# Single changes in a three-helix minibinder against a Ruminococcus spore coat protein

The binder covers a patch of the target where greasy and aromatic side chains lie beside exposed backbone and a few charged or polar groups. The target is a spore coat protein from Ruminococcus, and the sequence shown may be one domain of it. The binder is a 75-residue minibinder.

Target sequence: MAKDDIFTPNFQQKSKTLKLLFEKGVTDEKSLLSLSTMQILQIATNYQEAFIISELQVNSKANKLYSYLGGNTNEQQSEVS

Starting binder sequence: SNAAASALMWAFLYAVPTLVDGAKENPGALEELRRVYRIVRRLAPKYLVRHVDNIFRNAERDIKELLEEAEAEAQ

The two are predicted to dock like this:
């Protein structure tokens, strides 16, 4: 039950979603953060992509975008300026 | 500046997914990734270098796997 309830994207899935965002003209942090929920649903081709876009937004707003993409979540202090 | 660092990182984030997604059609993808990585790593401010390294490591692993798949499929 629990492991089927959790979608944890791998790097390839995150990369494909980033490429999709670039193809749709979302090419910087400002444009990423400005996407509405409706726009995310229009960009995403499946629920996995929609989830990844929302996670990109959340992590970008929290200054954790690069940690999210790098996969080293336990060392987040290095993102502080 | 923070804006310059962000622009550098987003250029890296543009190059990496392009190379990963196109790796099966580009036998030079790994060499290209390494070239981009060396440039971005040298230009990145110190507080971003770990992130550049981590993202590169993920991309390098994925591209290697995709190139091996492409070689198997081409027989």
């Amino acid at each position: 039950m629990a492991k089927d309830d959790i979608f944890t994207p791998n790097f390839q899935q995150k990369s494909k979603t980033l490429k999709l965002l670039f193809e749709k003209g979302v090419t910087d942090e400002k444009s990423l953060l400005s996407l509405s929920t409706m726009q995310i649903l229009q960009i995403a081709t499946n629920y996995q992509e929609a989830f990844i876009i929302s996670e990109l937004q959340v992590n970008s707003k929290a200054n954790k975008l690069y940690s999210y993409l790098g996969g080293n979540t336990n060392e987040q202090q290095s993102e502080v300026s | 500046s923070n804006a310059a660092a962000s622009a550098l990182m987003w250029a890296f984030l543009y190059a990496v997914p392009t190379l990963v997604d196109g790796a099966k059609e580009n036998p030079g993808a790994l060499e290209e990734l390494r070239r981009v990585y060396r440039i971005v790593r040298r230009l990145a401010p110190k507080y971003l270098v770990r992130h550049v390294d981590n993202i590169f490591r993920n991309a390098e692993r994925d591209i290697k796997e995709l190139l091996e798949e492409a070689e198997a499929e081409a027989q």

On the target, the patch includes F11, Q12, S15, L18, K19, F22, E29, L32, L65, Y66, S67, L69, G70 and G71 in helices, and V26, T27 and D28 in loops. The starting binder meets it with helices 1 and 3. From helix 1, W10 reaches F22, T27, D28, E29, L32 and L65, while L13 lies against Y66 and L69. P17 touches S15, L18 and K19, and D21 forms a salt bridge with K19. From helix 3, I55 rests on F11 and L69, N58 hydrogen-bonds to the backbone of L69 and G70, and D62 does the same to the backbone of Q12.

All structures and outcomes below are computed, not measured, so experiments could disagree with them.

Each step is compared with the best design so far, which at first is the starting binder.

## 1. L13F

This step changes L13, on helix 1 of the binder, to phenylalanine. Predicted binding is greatly reduced, and the best design so far stays as it was. L13 lies against the target's Y66 and L69; with F13 the model no longer places the binder reliably, so no new contacts can be read. A likely reason is that the bulkier aromatic ring does not fit the space leucine fills.

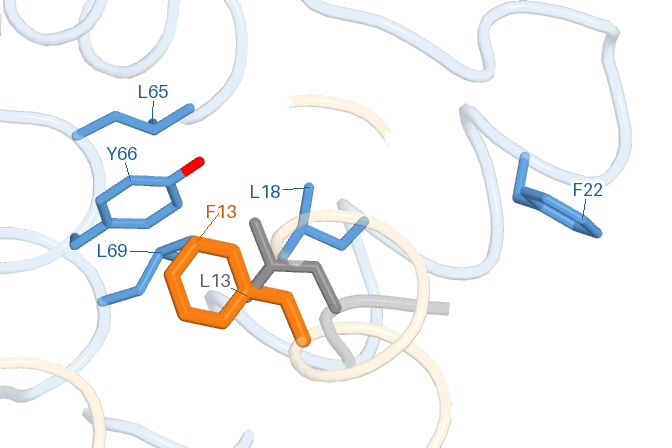
Close-up of L13F, with the old side chain in gray, the new one in orange and target residues L18, F22, L65, Y66 and L69 in blue. The close-ups each come from a single predicted structure, whose polar contacts are dashed; the text follows the consensus of the predictions, so the two can differ.

## 2. R50K

Here R50, on helix 3 of the binder, becomes lysine. Predicted binding is essentially unchanged, and the change is not carried forward. R50 has no steady contact with the target, whereas K50 touches the target's E75. Since both side chains are long and positively charged, the swap probably alters little that matters.

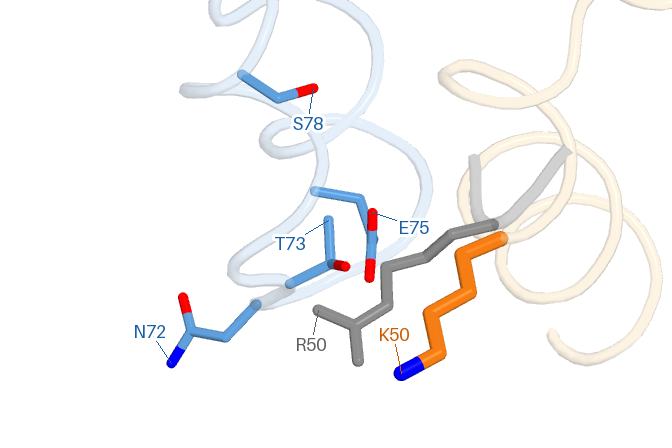
Close-up of R50K, with target residues N72, T73, E75 and S78.

## 3. A59D

A59, on helix 3 of the binder, is changed to aspartate. The variant ranks far lower in the predictions, and the best design so far is kept. The small A59 sits against the target's F11. Once D59 replaces it, the modelled complex loses its definition and its contacts cannot be trusted. Placing a negative charge beside an aromatic ring, where a small nonpolar group had been, is a plausible cause.

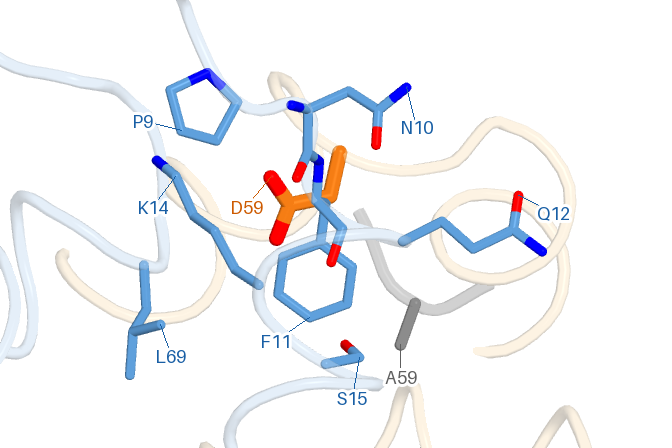
Close-up of A59D, the variant laid onto the earlier design's pose, with target residues including F11, Q12, S15 and L69.

## 4. N54V

The change is N54 to valine, on helix 3 of the binder. It scores far below the best design so far in predicted binding and is dropped. N54 touches the target's G70, and no dependable placement is predicted for the valine variant. Valine cannot offer the polar group that asparagine has, which may matter next to the exposed backbone at this glycine.

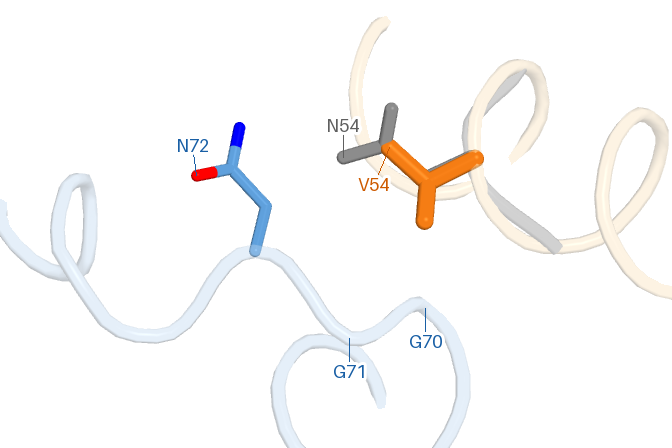
Close-up of N54V, the variant laid onto the earlier design's pose, with target residues G70, G71 and N72.

## 5. N58W

N58, one helical turn beyond N54 on the binder's helix 3, becomes tryptophan. Predicted binding falls a long way, and the best design so far remains in place. N58 touches the target's F11, and its side chain hydrogen-bonds to the backbone of L69 and G70. The model gives W58 no trustworthy position. Tryptophan is much larger than asparagine, and that bulk is probably hard to accommodate here.

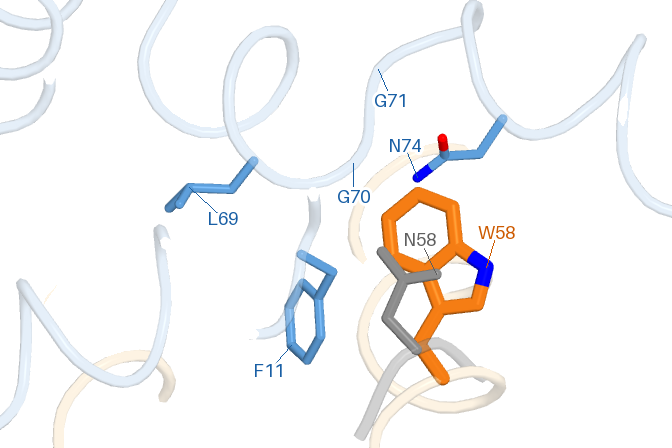
Close-up of N58W, with target residues F11, L69, G70, G71 and N74.

## 6. L13V

L13 on helix 1 of the binder is changed again, this time to valine. The variant ranks far lower in predicted binding and is not kept. The leucine's contacts are with the target's Y66 and L69, and the docking becomes uncertain once V13 takes its place. Valine is nonpolar but shorter, so it may not fill the space that leucine does.

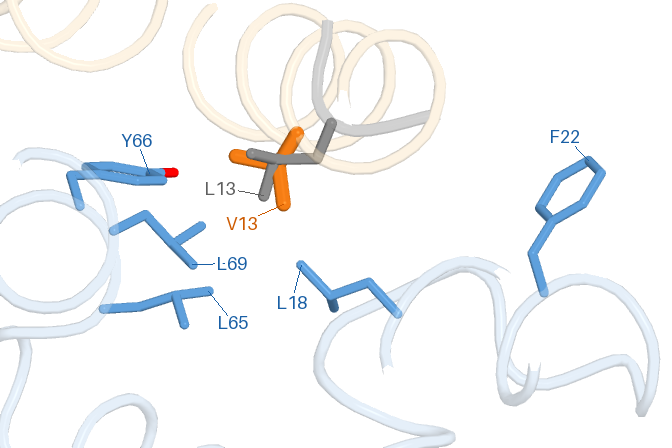
Close-up of L13V, with target residues L18, F22, L65, Y66 and L69.

## 7. I55Q

This step turns I55, on helix 3 of the binder, into glutamine. Predicted binding is greatly reduced, and the best design so far does not change. I55 rests on the target's F11 and L69, both nonpolar. With Q55, the model cannot settle on an arrangement. A polar side chain is presumably a poor partner for that greasy pair.

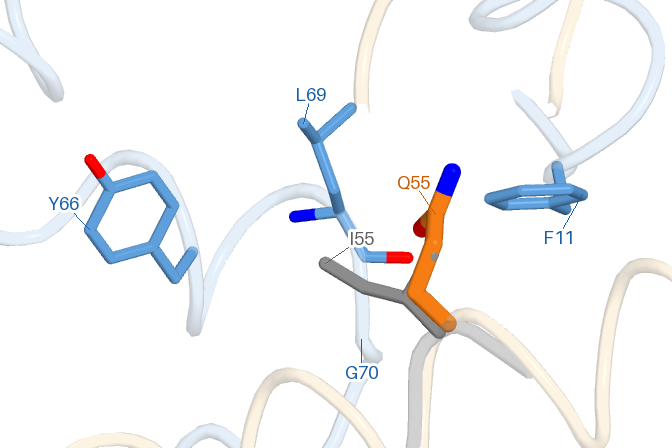
Close-up of I55Q, the variant laid onto the earlier design's pose, with target residues F11, Y66, L69 and G70.

## 8. W10F

W10, near the start of the binder's helix 1, becomes phenylalanine. The result scores far below the best design so far in predicted binding and is set aside. W10 has the broadest reach of any binder residue, touching the target's F22, T27, D28, E29, L32 and L65. No reliable complex is predicted with F10. Phenylalanine is aromatic too, but smaller, so it probably cannot span the same area.

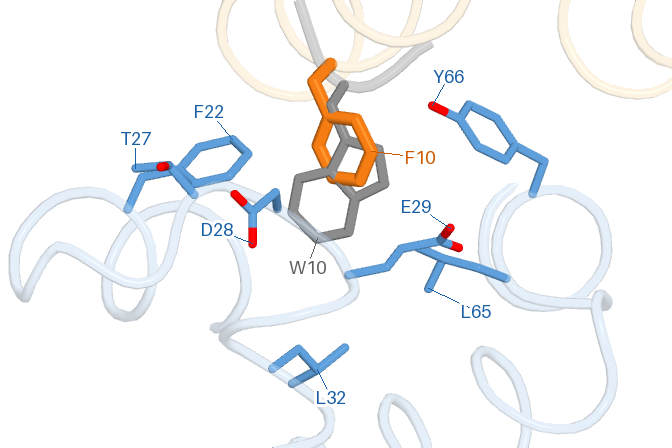
Close-up of W10F, with target residues F22, T27, D28, E29, L32, L65 and Y66.

## 9. I55V

I55 on helix 3 of the binder is now changed to valine. Predicted binding drops sharply, and the change is not carried forward. The isoleucine lies against the target's F11 and L69, but the position of V55 is left unresolved. Valine is nonpolar as well, so the likelier problem is its smaller size.

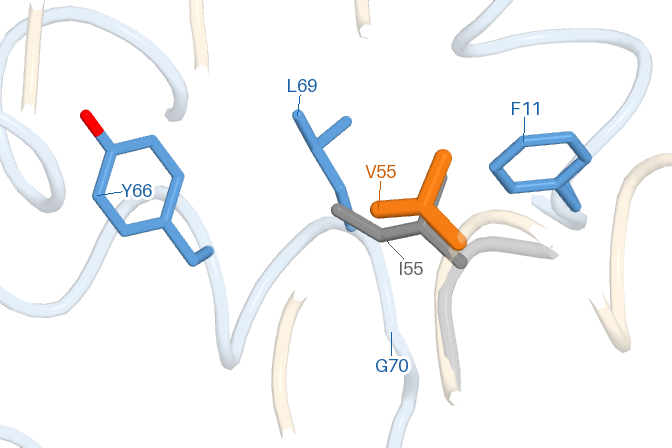
Close-up of I55V, the variant laid onto the earlier design's pose, with target residues F11, Y66, L69 and G70.

## 10. D62E

The change is D62 to glutamate, towards the end of the binder's helix 3. It ranks about level with the best design so far in predicted binding, and that design is retained. D62 touches the target's Q12 and hydrogen-bonds to its backbone. E62 still touches Q12 and hydrogen-bonds to it, though no longer to its backbone, while V20 of the binder loses its contact with S15. The shared negative charge may be why so little changes.

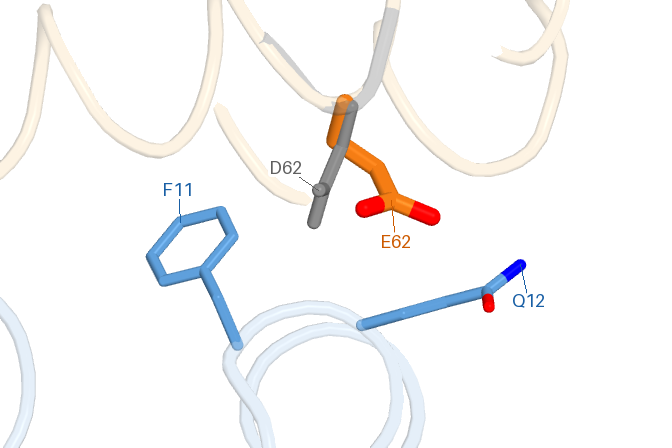
Close-up of D62E, with target residues F11 and Q12.

## 11. A59F

A59 on helix 3 of the binder is changed to phenylalanine. Predicted binding is much reduced, leaving the best design so far as it was. A59 is a small neighbour of the target's F11, and with F59 the predicted complex is no longer well defined. The added ring is probably too large for this position.

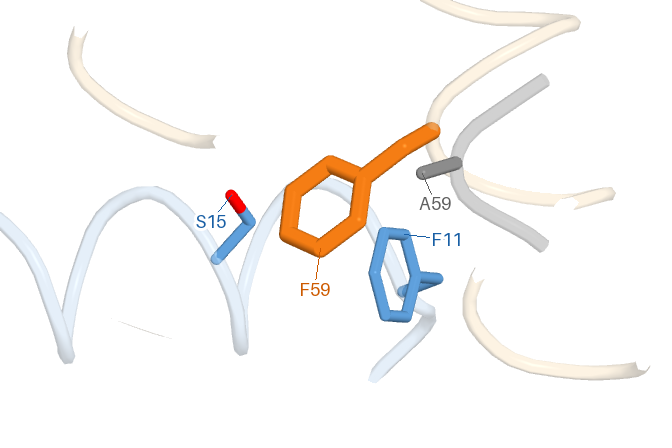
Close-up of A59F, with target residues F11 and S15.

## 12. V20I

V20, on helix 1 of the binder, becomes isoleucine. Predicted binding is improved, and V20I is carried forward in the new best design so far. V20 touches the target's S15, whereas I20 touches F11 instead. Elsewhere in the binder, P17 loses its contact with L18 and A59 loses its contact with F11. The longer nonpolar side chain probably suits the aromatic F11, and that seems to outweigh the losses.

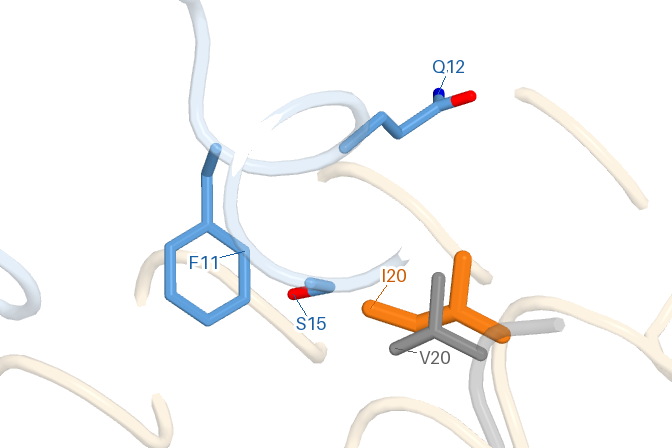
Close-up of V20I, with target residues F11, Q12 and S15.

## 13. N58R

With I20 in place, N58 on helix 3 of the binder is changed to arginine. This variant scores below the best design so far in predicted binding, a plain drop, and is not kept. N58 touches the target's F11 and hydrogen-bonds to the backbone of L69 and G70. R58 touches F11 and G70 but keeps only the hydrogen bond to the backbone of G70. A59 regains its contact with F11, which does not make up the difference. Losing the bond at L69 may explain part of the drop.

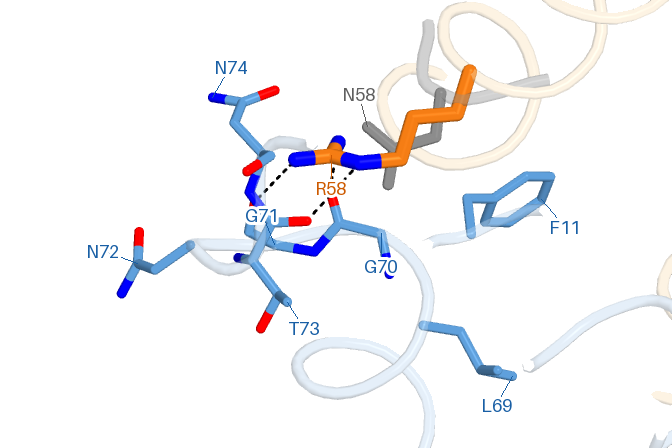
Close-up of N58R, with target residues including F11, L69, G70 and G71.

## 14. I55V

The I55V change on helix 3 of the binder is repeated, now alongside I20. It again ranks far lower in predicted binding, and the best design so far stands. I55 rests on the target's F11 and L69, and V55 once more leaves the model without a settled complex. Isoleucine's extra size still appears to be needed, even with I20 also touching F11.

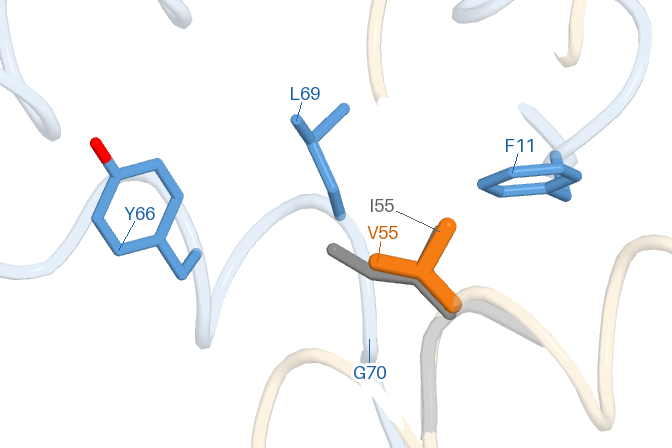
Close-up of I55V beside I20, the variant laid onto the earlier design's pose, with target residues F11, Y66, L69 and G70.

## 15. P17T

P17, on helix 1 of the binder, becomes threonine. Predicted binding is greatly improved, and P17T joins V20I in the best design so far. P17 touches only the target's S15 in the preceding design, while T17 touches S15, L18 and K19. L13 of the binder also gains contact with F22. There is a cost: D21 loses its salt bridge with K19 and comes close to the target's E23, which carries the same charge. The broader contact around position 17 probably outweighs this.

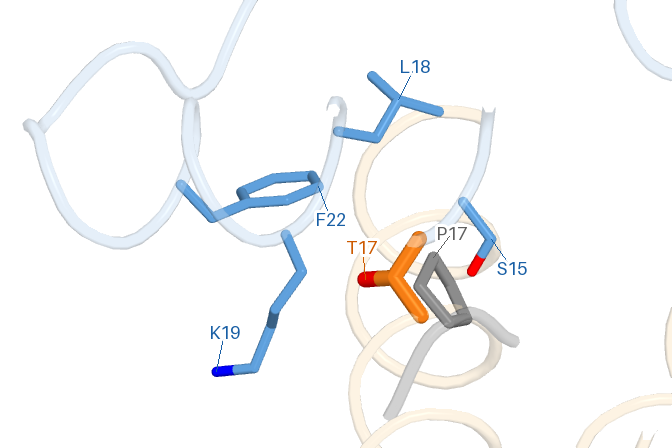
Close-up of P17T, with target residues S15, L18, K19 and F22.

## 16. E32T

E32, on helix 2 of the binder, is changed to threonine. Predicted binding is improved, and E32T is carried forward with V20I and P17T. Neither E32 nor T32 has a steady contact with the target, so the interface does not explain the gain.

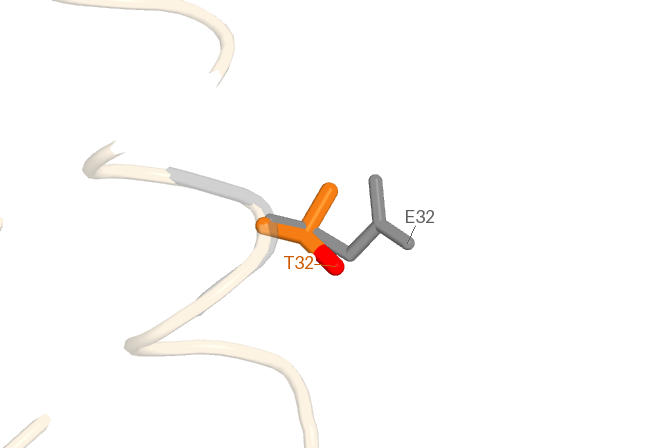
Close-up of E32T, with no target residue near enough to be drawn.

## 17. L13R

L13 on helix 1 of the binder becomes arginine. The variant scores far below the best design so far in predicted binding and is rejected. In this design L13 touches the target's F22 and L69, and R13 leaves the predicted complex poorly defined. A positive charge among nonpolar neighbours is the probable difficulty.

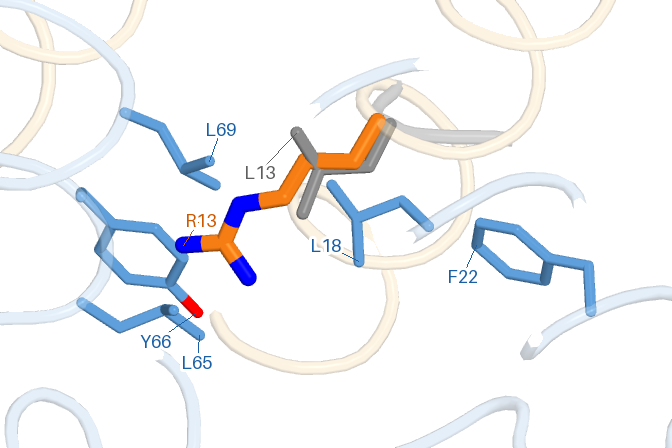
Close-up of L13R, the variant laid onto the earlier design's pose, with target residues L18, F22, L65, Y66 and L69.

## 18. E65S

This step changes E65, on helix 3 of the binder, to serine. Predicted binding is practically unchanged, and E65 is kept. Neither side chain has a steady contact with the target, which is consistent with the flat result.

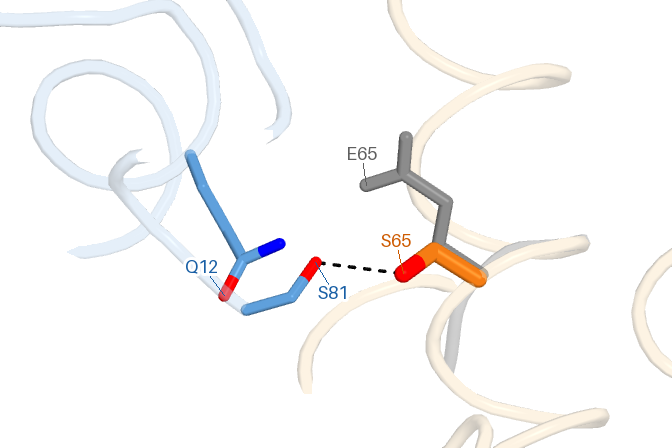
Close-up of E65S, with target residues Q12 and S81.

## 19. T17V

T17 on helix 1 of the binder is changed to valine. It ranks about the same as the best design so far in predicted binding, so T17 stays. T17 touches the target's S15, L18 and K19; V17 keeps all of these and adds F22. D21 regains its salt bridge with K19, but T18 loses its contact with that lysine. Threonine and valine are close in size, which may be why they are predicted to perform alike.

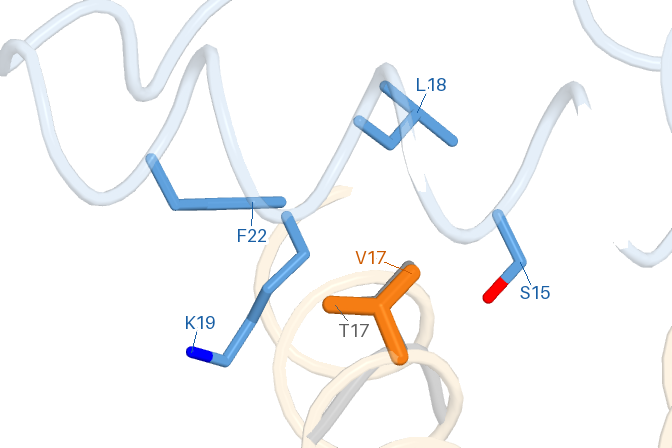
Close-up of T17V, with target residues S15, L18, K19 and F22.

## The final design

The best design overall is the starting binder with V20I, P17T and E32T. Its predicted binding is far better than that of the start, and its modelled interface is well defined.

Final binder sequence: SNAAASALMWAFLYAVTTLIDGAKENPGALETLRRVYRIVRRLAPKYLVRHVDNIFRNAERDIKELLEEAEAEAQ

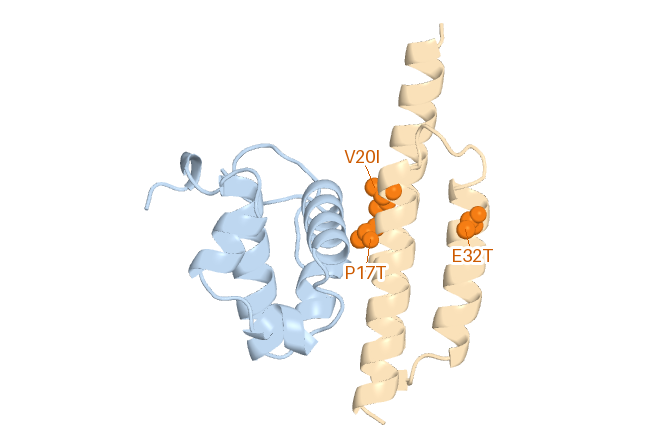
The whole final complex, with the target in pale blue, the binder in pale orange and the side chains that differ from the start as orange spheres.

## What this target wants from a binder

The predictions favor a nonpolar core of well-matched size. At position 10, tryptophan covers the area from F22 to L65 of the target, and phenylalanine is not an adequate substitute. Position 13 calls for leucine: a larger ring, a shorter valine and a charged arginine all fare far worse. Position 55, against F11 and L69, favors isoleucine over both polar glutamine and shorter valine.

Around the target's F11, size matters residue by residue. Isoleucine at position 20 is predicted to be better than valine. Position 59 should stay small and uncharged, since aspartate and phenylalanine both fail there in the model. The alanine's own contact with F11 seems dispensable, because it is lost when V20I improves the prediction.

Near L69 and G70, the predictions favor asparagine at positions 54 and 58. At 58, its side chain hydrogen-bonds to the target's exposed backbone; arginine keeps part of that bonding and ranks lower, while tryptophan ranks far lower. At position 62, either acid can serve Q12.

At position 17, threonine or valine is predicted to serve S15, L18 and K19 equally well, so threonine's hydroxyl does not appear essential, and proline is best avoided. The salt bridge between D21 and K19 also looks optional, as designs with and without it rank alike.

Away from the contacts, R50K and E65S make little difference, yet E32T helps for reasons the interface does not show. Positions outside the interface can therefore still matter, though the cause here remains open.